The target is a bacterial transcriptional regulator of the Rrf2 family.

Target sequence: MRLTVQTDYALRMLMHLAVNADRLSTISEIAERYDISKNHLMKVAQVLSSWKIVESVRGRAGGLRLAREPNRITLGSVARPLEASSALVECFPGGAGTCGITPACKLKGILAEAKEAFFTVLDGYTVEDLVRRNPALHDLLTEAA

Starting minibinder sequence: GDFGNWDEYDAMFYLMNVIEAYEEGDPEADEYFEYADEVYQAFKDEDNEELREYYRKLRAAYEARHA

Predicted structure:
């Protein structure tokens, strides 16, 4: 199982914003910090903003910050909806759907349970858990570019 | 500078959020539009078609509210 680029970038953005909660951040600074696509990060930011997980502060000194406390953002609440269209196998929603036994296939049900167990583990962790008592991460995400 | 460390991607993100404010019926959207126009003017020379498309969408949203 492999997470999408959207989920990976979303979690990286949330870690950056949690570490830098004392100020606003820009799409460009986060993308440069992680050496990732600005365009993908911008679109991920818009999705998180529409879910009220991050917020854009409008105006001349505008930027990006968390809209919720880091301890109230579970990793599962971010990953599950971003992975909703990502099929483990072709017969899942978002797959090719060409398997000839899909209506009778017990494997689909077992794999759906396994996918849910993956997100259930993530529901047990928050963005705060990623950044608290992690001075190495703090140093990497607050160093000047 | 007047936009700090922004580039056209920060500009596009800002425009996307003002467009969303119009779509949500935010009563302050017109206030944000004036600044969004200034943002677009600062970055329009980057020759970025996606930025121009967001600006067109923003203007269309403004015009629809004032139709």
């Amino acid at each position: 199982m492999r997470l999408t680029v959207q989920t990976d970038y979303a979690l990286r953005m949330l870690m950056h914003l949690a570490v830098n909660a004392d100020r606003l951040s820009t799409i460009s600074e986060i993308a440069e910090r992680y050496d990732i696509s600005k365009n993908h990060l911008m679109k991920v930011a818009q999705v998180l903003s529409s879910w009220k997980i991050v917020e854009s502060v409008r105006g001349r000194a505008g930027g990006l910050r968390l809209a919720r406390e880091p301890n109230r953002i579970t990793l599962g609440s971010v990953a599950r909806p971003l992975e909703a269209s990502s099929a483990l196998v072709e017969c899942f929603p978002g797959g090719a759907g060409t398997c000839g036994i899909t209506p009778a296939c017990k494997l689909k049900g077992i794999l759906a349970e396994a996918k849910e167990a993956f997100f259930t583990v993530l529901d047990g962790y928050t963005v705060e858990d990623l950044v608290r008592r992690n001075p190495a991460l703090h140093d990497l995400l607050t160093e000047a570019a | 500078g007047d936009f700090g460390n922004w580039d056209e991607y920060d500009a596009m993100f800002y425009l996307m959020n003002v467009i969303e404010a119009y779509e949500e019926g935010d009563p302050e959207a017109d206030e944000y539009f004036e600044y969004a126009d200034e943002v677009y003017q600062a970055f329009k020379d980057e020759d970025n078609e996606e930025l121009r498309e967001y600006y067109r969408k923003l203007r269309a949203a403004y015009e629809a509210r004032h139709a």

All structures and binding outcomes described here are computed predictions, and none comes from a laboratory measurement.

The binder's W6 sits in a loop and only grazes the target's T26 and G62. What does W6T do to computed binding?

It goes down, so the starting sequence remains the working design. The variant cannot be placed reliably on the target, which leaves the contacts of T6 unknown. The large tryptophan ring may help seat the loop in a way that a small threonine cannot, though its light contacts do little to explain the loss.

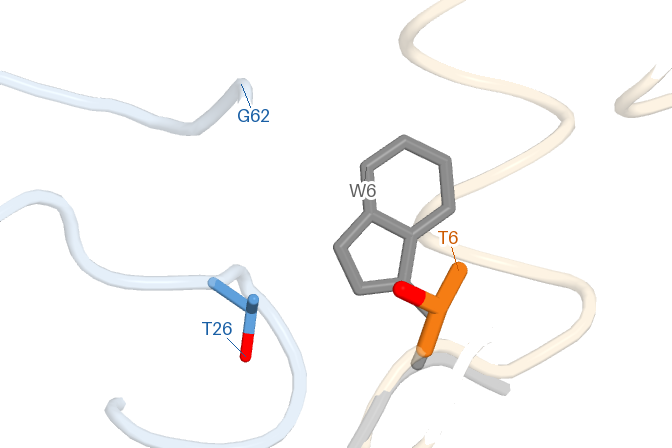
W6T is shown beside the target's T26 and G62, with the old side chain in gray, the new one in orange and target residues in blue. Each close-up shows one of several predicted models, with close polar atoms joined by dashes; some don't hold up in repeat predictions, and the text doesn't count them.

In the binder's first helix, M16 rests against the target's M42 and Q46. How does M16F fare?

Computed binding goes up sharply, and M16F enters the working design. F16 lies against Q46 and no longer against M42. Elsewhere, the binder's Y9 picks up the target's M42, its E20 gains a hydrogen bond to the target's S50, and its D2 meets the target's R60. A broad, rigid ring probably settles against this target helix better than flexible methionine does, helping its neighbors into place.

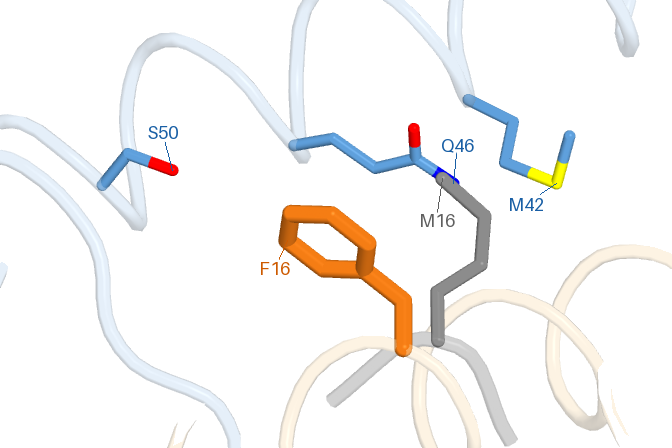
M16F is shown with the target's M42, Q46 and S50.

The binder's loop residue D7 forms a hydrogen bond with the target's S28 and a salt bridge with its K38. What follows from D7Y?

The change sends computed binding down and is not kept. Y7 leans on S28 but makes neither polar interaction, and the binder's W6 loses a hydrogen bond to the backbone of the target's G62. A small acid seems to suit this spot beside a lysine better than a bulky neutral ring.

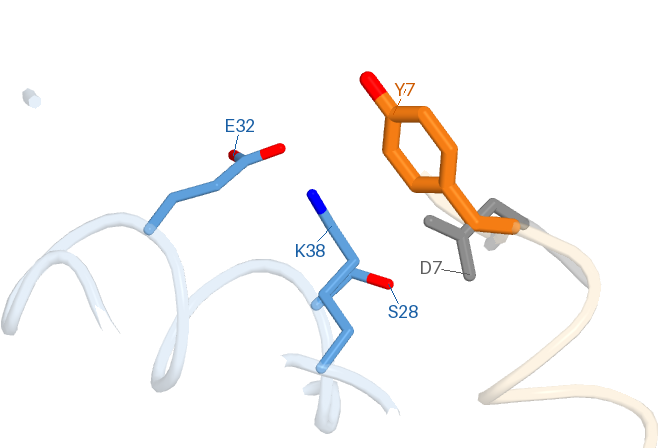
D7Y is shown with the target's S28, E32 and K38.

F13, in the binder's first helix, nestles among the target's I27, A45, Q46, S49, S56 and L64. What is the effect of adding a hydroxyl through F13Y?

Computed binding holds about level, and F13 stays. Y13 keeps most of the packing and forms a hydrogen bond to the target's S49, while the binder's N17 loses its own bond to that serine. One polar contact appears to replace another for no net gain.

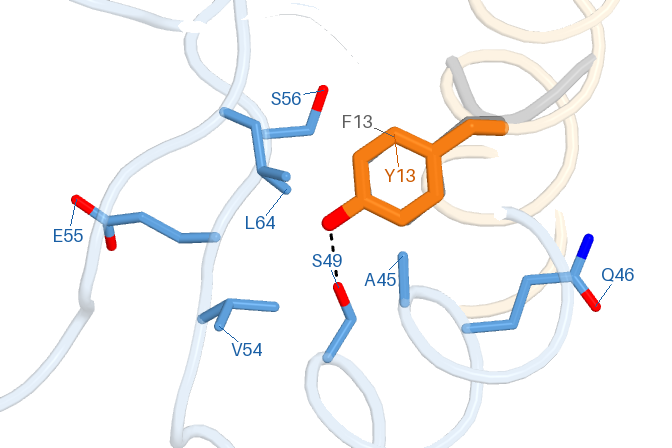
F13Y is shown among target residues including A45, Q46, S49, S56 and L64.

From the binder's third helix, E50 makes a salt bridge with the target's K43. Where does E50I take computed binding?

It goes down, so the working design keeps E50. I50 finds no lasting partner on the target. The binder's Y14 and N17 gain hydrogen bonds to the target's G59 and R58, respectively, but these apparently do not make up for the missing charge pair.

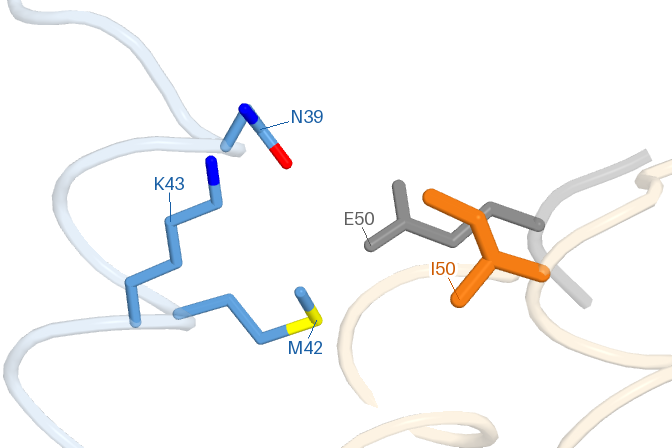
E50I is shown with the target's N39, M42 and K43.

The binder's loop residue D2 lies against the target's R60 in a salt bridge. Its first-helix N17 hydrogen-bonds to the target's S49 and touches S56. What happens when D2E and N17E come together?

There is little change in computed binding, and neither is carried forward. E2 has no steady contact, while E17 retains the asparagine's partners and adds a hydrogen bond to the backbone of S56. A loss and a gain may cancel, or both may be unimportant; this variant cannot tell those apart.

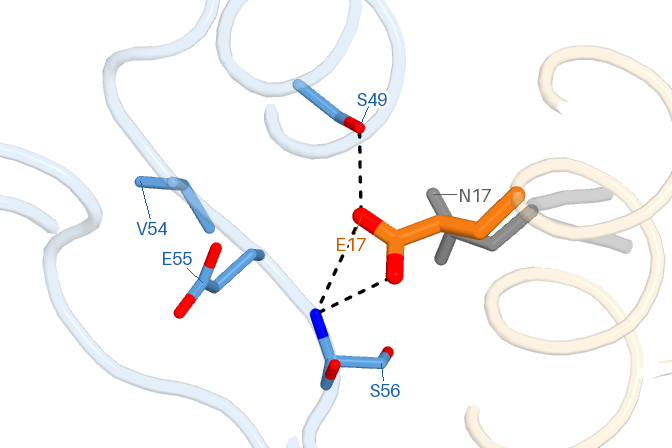
N17E is shown with the target's S49, V54, E55 and S56.

Y14 in the binder's first helix and Y32 in its second both lean on the target's R58. What comes of pairing Y14E with Y32R?

Computed binding goes up, and both changes join the working design. E14 forms a hydrogen bond to the target's S56, and R32 still lies along R58 despite their shared positive charge. The binder's F3 replaces its D2 against the target's R60, while its D7 and F13 lose contact with the target's S28 and S56, respectively. The new hydrogen bond may help, and the acid may offset the neighboring arginines, but neither change can be credited alone.

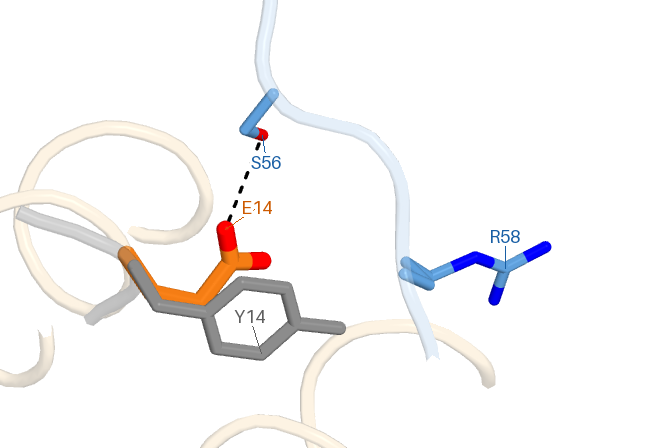
Y14E is shown with the target's S56 and R58.

The binder's D2 now only brushes the target's R60 from its loop. What does removing its charge with D2N do?

Computed binding stays about where it was, and D2 is retained. N2 brushes R60 just as lightly. The binder's D7 regains its bond to the target's S28, and its F13 loses touch with the target's L64. Position 2 seems too loosely engaged for its charge to matter much.

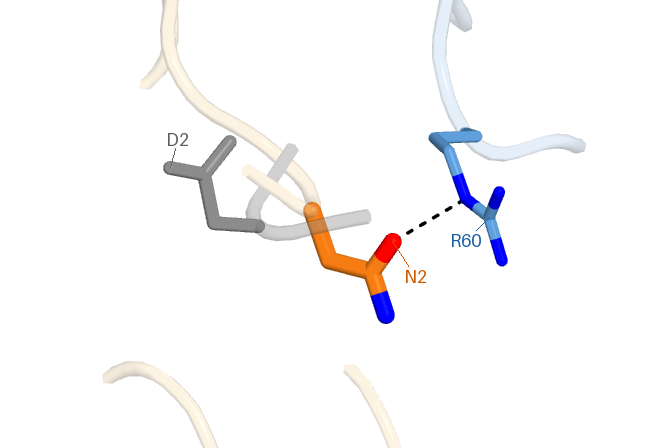
D2N is shown with the target's R60.

F16, in the binder's first helix, presses against the target's Q46. How does the design respond to F16V?

Computed binding goes down steeply, so F16 stays. V16 still touches Q46, but the binder's M12 comes away from the target's M42, and its N17 and E20 lose hydrogen bonds to the target's S56 and S50, respectively. Valine is short, branched and less suited to helices, so it probably cannot support the surrounding interface. Given that phenylalanine also outperforms methionine, the position appears to need a large ring more than mere hydrophobicity.

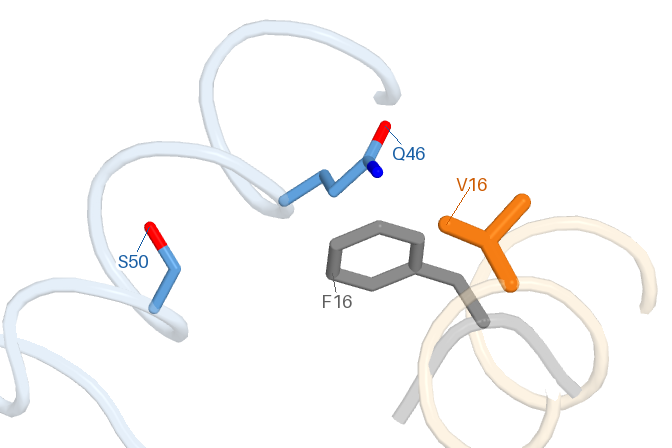
F16V is shown with the target's Q46 and S50.

Next along that helix, the binder's N17 now hydrogen-bonds to the target's S49 and S56. What is the result of N17Y?

With this change computed binding goes up, and the working design takes Y17. The tyrosine lies across E55 and S56 in a target strand and bonds to the backbone of S56. The binder's F3 leaves the target's R60, and its E50 loses a hydrogen bond to the target's N39. Glutamate reached the same backbone in the earlier paired variant without a gain, so the ring's wider packing on the strand is the likelier explanation.

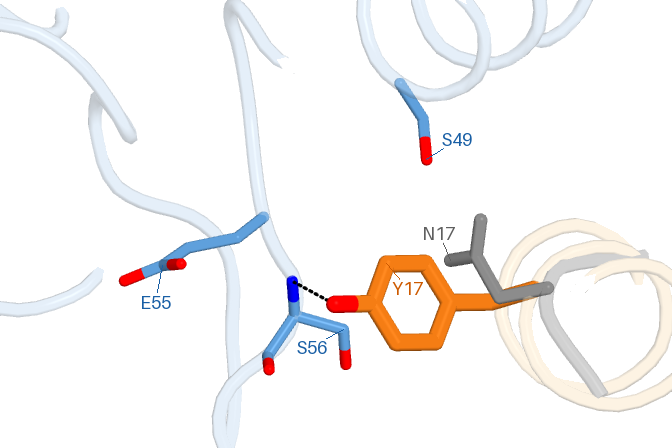
N17Y is shown with the target's S49, E55 and S56.

The binder's first-helix E20 touches and hydrogen-bonds to the target's S50, while its second-helix E31 skims the target's R58. What do E20Q and E31D do together?

They leave computed binding essentially unchanged, and neither is adopted. Q20 stays against S50 and bonds to its backbone and to the target's S49, while the backbone of D31 bonds to R58. The binder's Y17 and R32 also gain contacts. Such polar bonds may do little more than replace bonds to water.

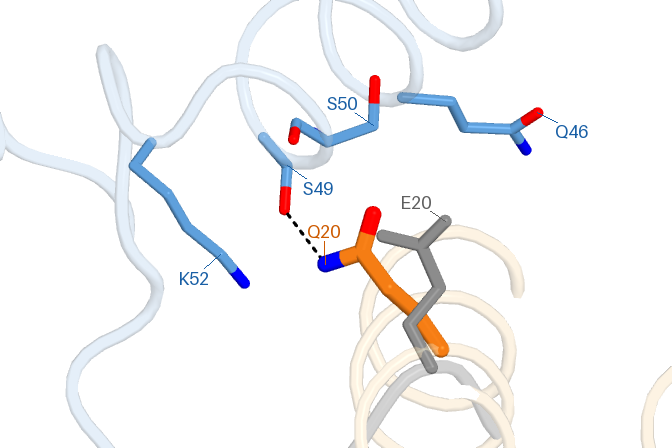
E20Q is shown with the target's Q46, S49, S50 and K52.

With Y17 in place, the binder's loop residue D2 has no stable contact with the target. How does D2N fare in this setting?

Computed binding hardly moves, and the aspartate remains. N2 makes only a glancing contact with the target's R60, which again suggests a position at the fringe of the interface.

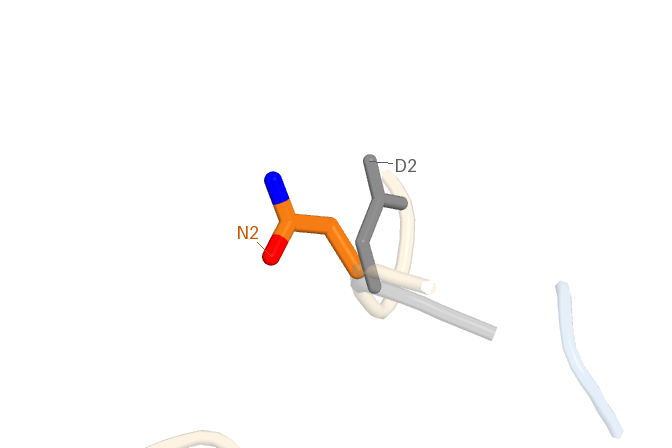
D2N is shown with no target residue near enough to draw.

E23 belongs to the binder's first helix and has no regular partner on the target. What happens with E23Q?

No real shift in computed binding follows, so E23 stays. Q23 has no steady partner either, and the charge removed is probably too far from the target to matter.

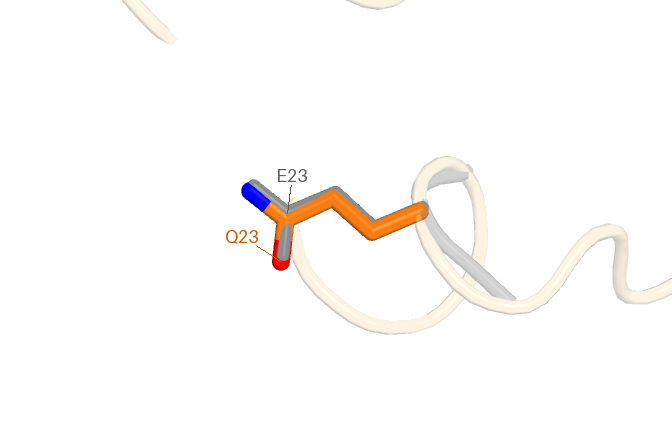
E23Q is shown without target residues, as none lies close enough.

The binder's D2 is still unengaged in its loop, and its first-helix E20 still rests on and bonds to the target's S50. What does combining D2N with E20Q bring?

Computed binding is about the same, and the working design stands. N2 grazes the target's R60, Q20 again bonds to the target's S49 and the backbone of S50, and the binder's Y17 gains contact with S49. Both variants carrying Q20 suggest that an amide serves here about as well as an acid.

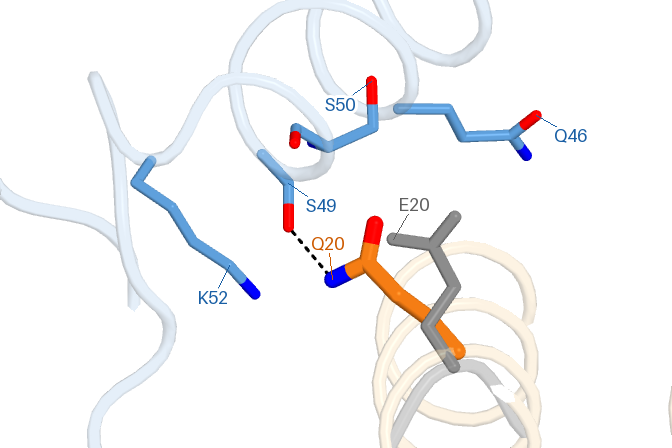
E20Q is shown beside the target's Q46, S49, S50 and K52.

In the binder's second helix, E31 makes only slight contact with the target's R58. What does E31D do on its own?

The shorter acid leaves computed binding level and is not kept. D31 also just skims R58, without the backbone bond seen when it accompanied E20Q. Side-chain length seems to matter little at so marginal a contact.

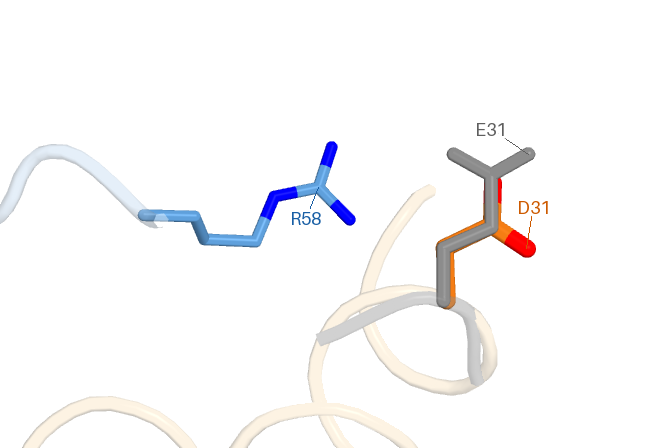
E31D is shown with the target's R58.

D10, in the binder's first helix, fits against the target's T26 and I27 and hydrogen-bonds to the backbone of I27 and to S28. What is the outcome of D10L?

Computed binding goes far down, and D10 is retained. The variant has no dependable modelled position on the target, so the contacts of L10 cannot be read. The target's I27 and S28 begin a helix, where exposed backbone NH groups generally welcome a negatively charged acceptor. Aspartate probably caps that helix end, which a leucine side chain cannot do.

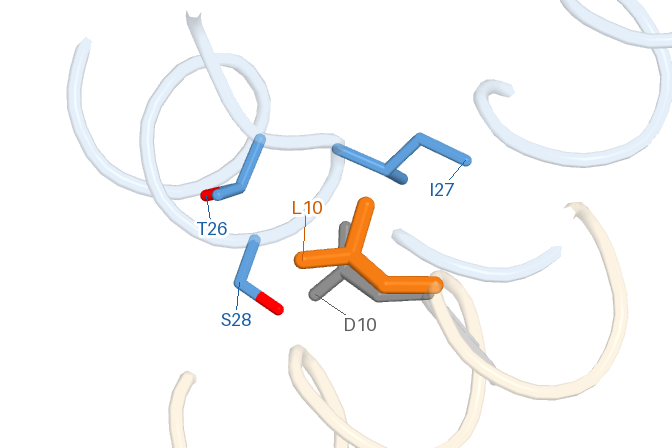
D10L is shown laid onto the working design's pose, with the target's T26, I27 and S28.

The best design overall carries Y14E, M16F, N17Y and Y32R. Its computed binding is far above that of the start, and its interface is predicted with confidence.

Final sequence: GDFGNWDEYDAMFELFYVIEAYEEGDPEADERFEYADEVYQAFKDEDNEELREYYRKLRAAYEARHA

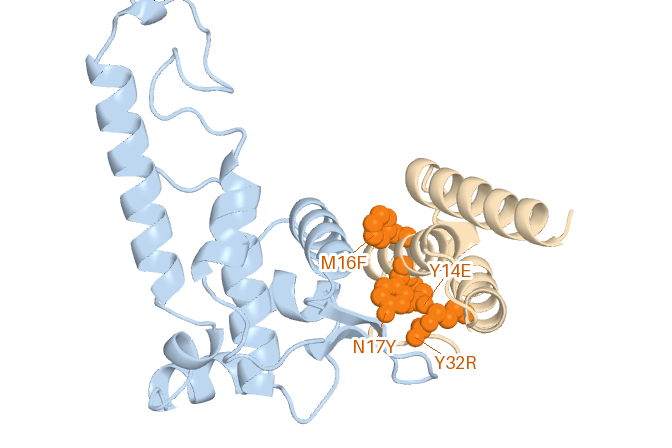
The whole final complex is shown with the target in pale blue, the binder in pale orange and the side chains that differ from the start as orange spheres.

Against this target, the predictions favor a binder whose first helix presents a run of aromatic side chains. The binder's F13 fills the patch around the target's I27, A45 and L64, where tyrosine does about as well. Its F16 puts a large ring against the target's Q46, and its Y17 covers the target strand at E55 and S56. The binder's Y9 and M12 add packing on the target's M42, though neither was varied.

Around that core, the predictions favor well-placed binder acids: D10 at the start of the target helix bearing I27 and S28, D7 by the target's K38, and E50 by its K43. They also favor keeping the binder's W6, and they support its E14 and R32 as a pair. The changes to avoid are replacing those anchoring acids with hydrophobic or aromatic residues and shrinking the rings at binder positions 6 and 16. Conservative polar swaps at binder positions 2, 20, 23 and 31 make little difference to predicted binding, even when they add hydrogen bonds.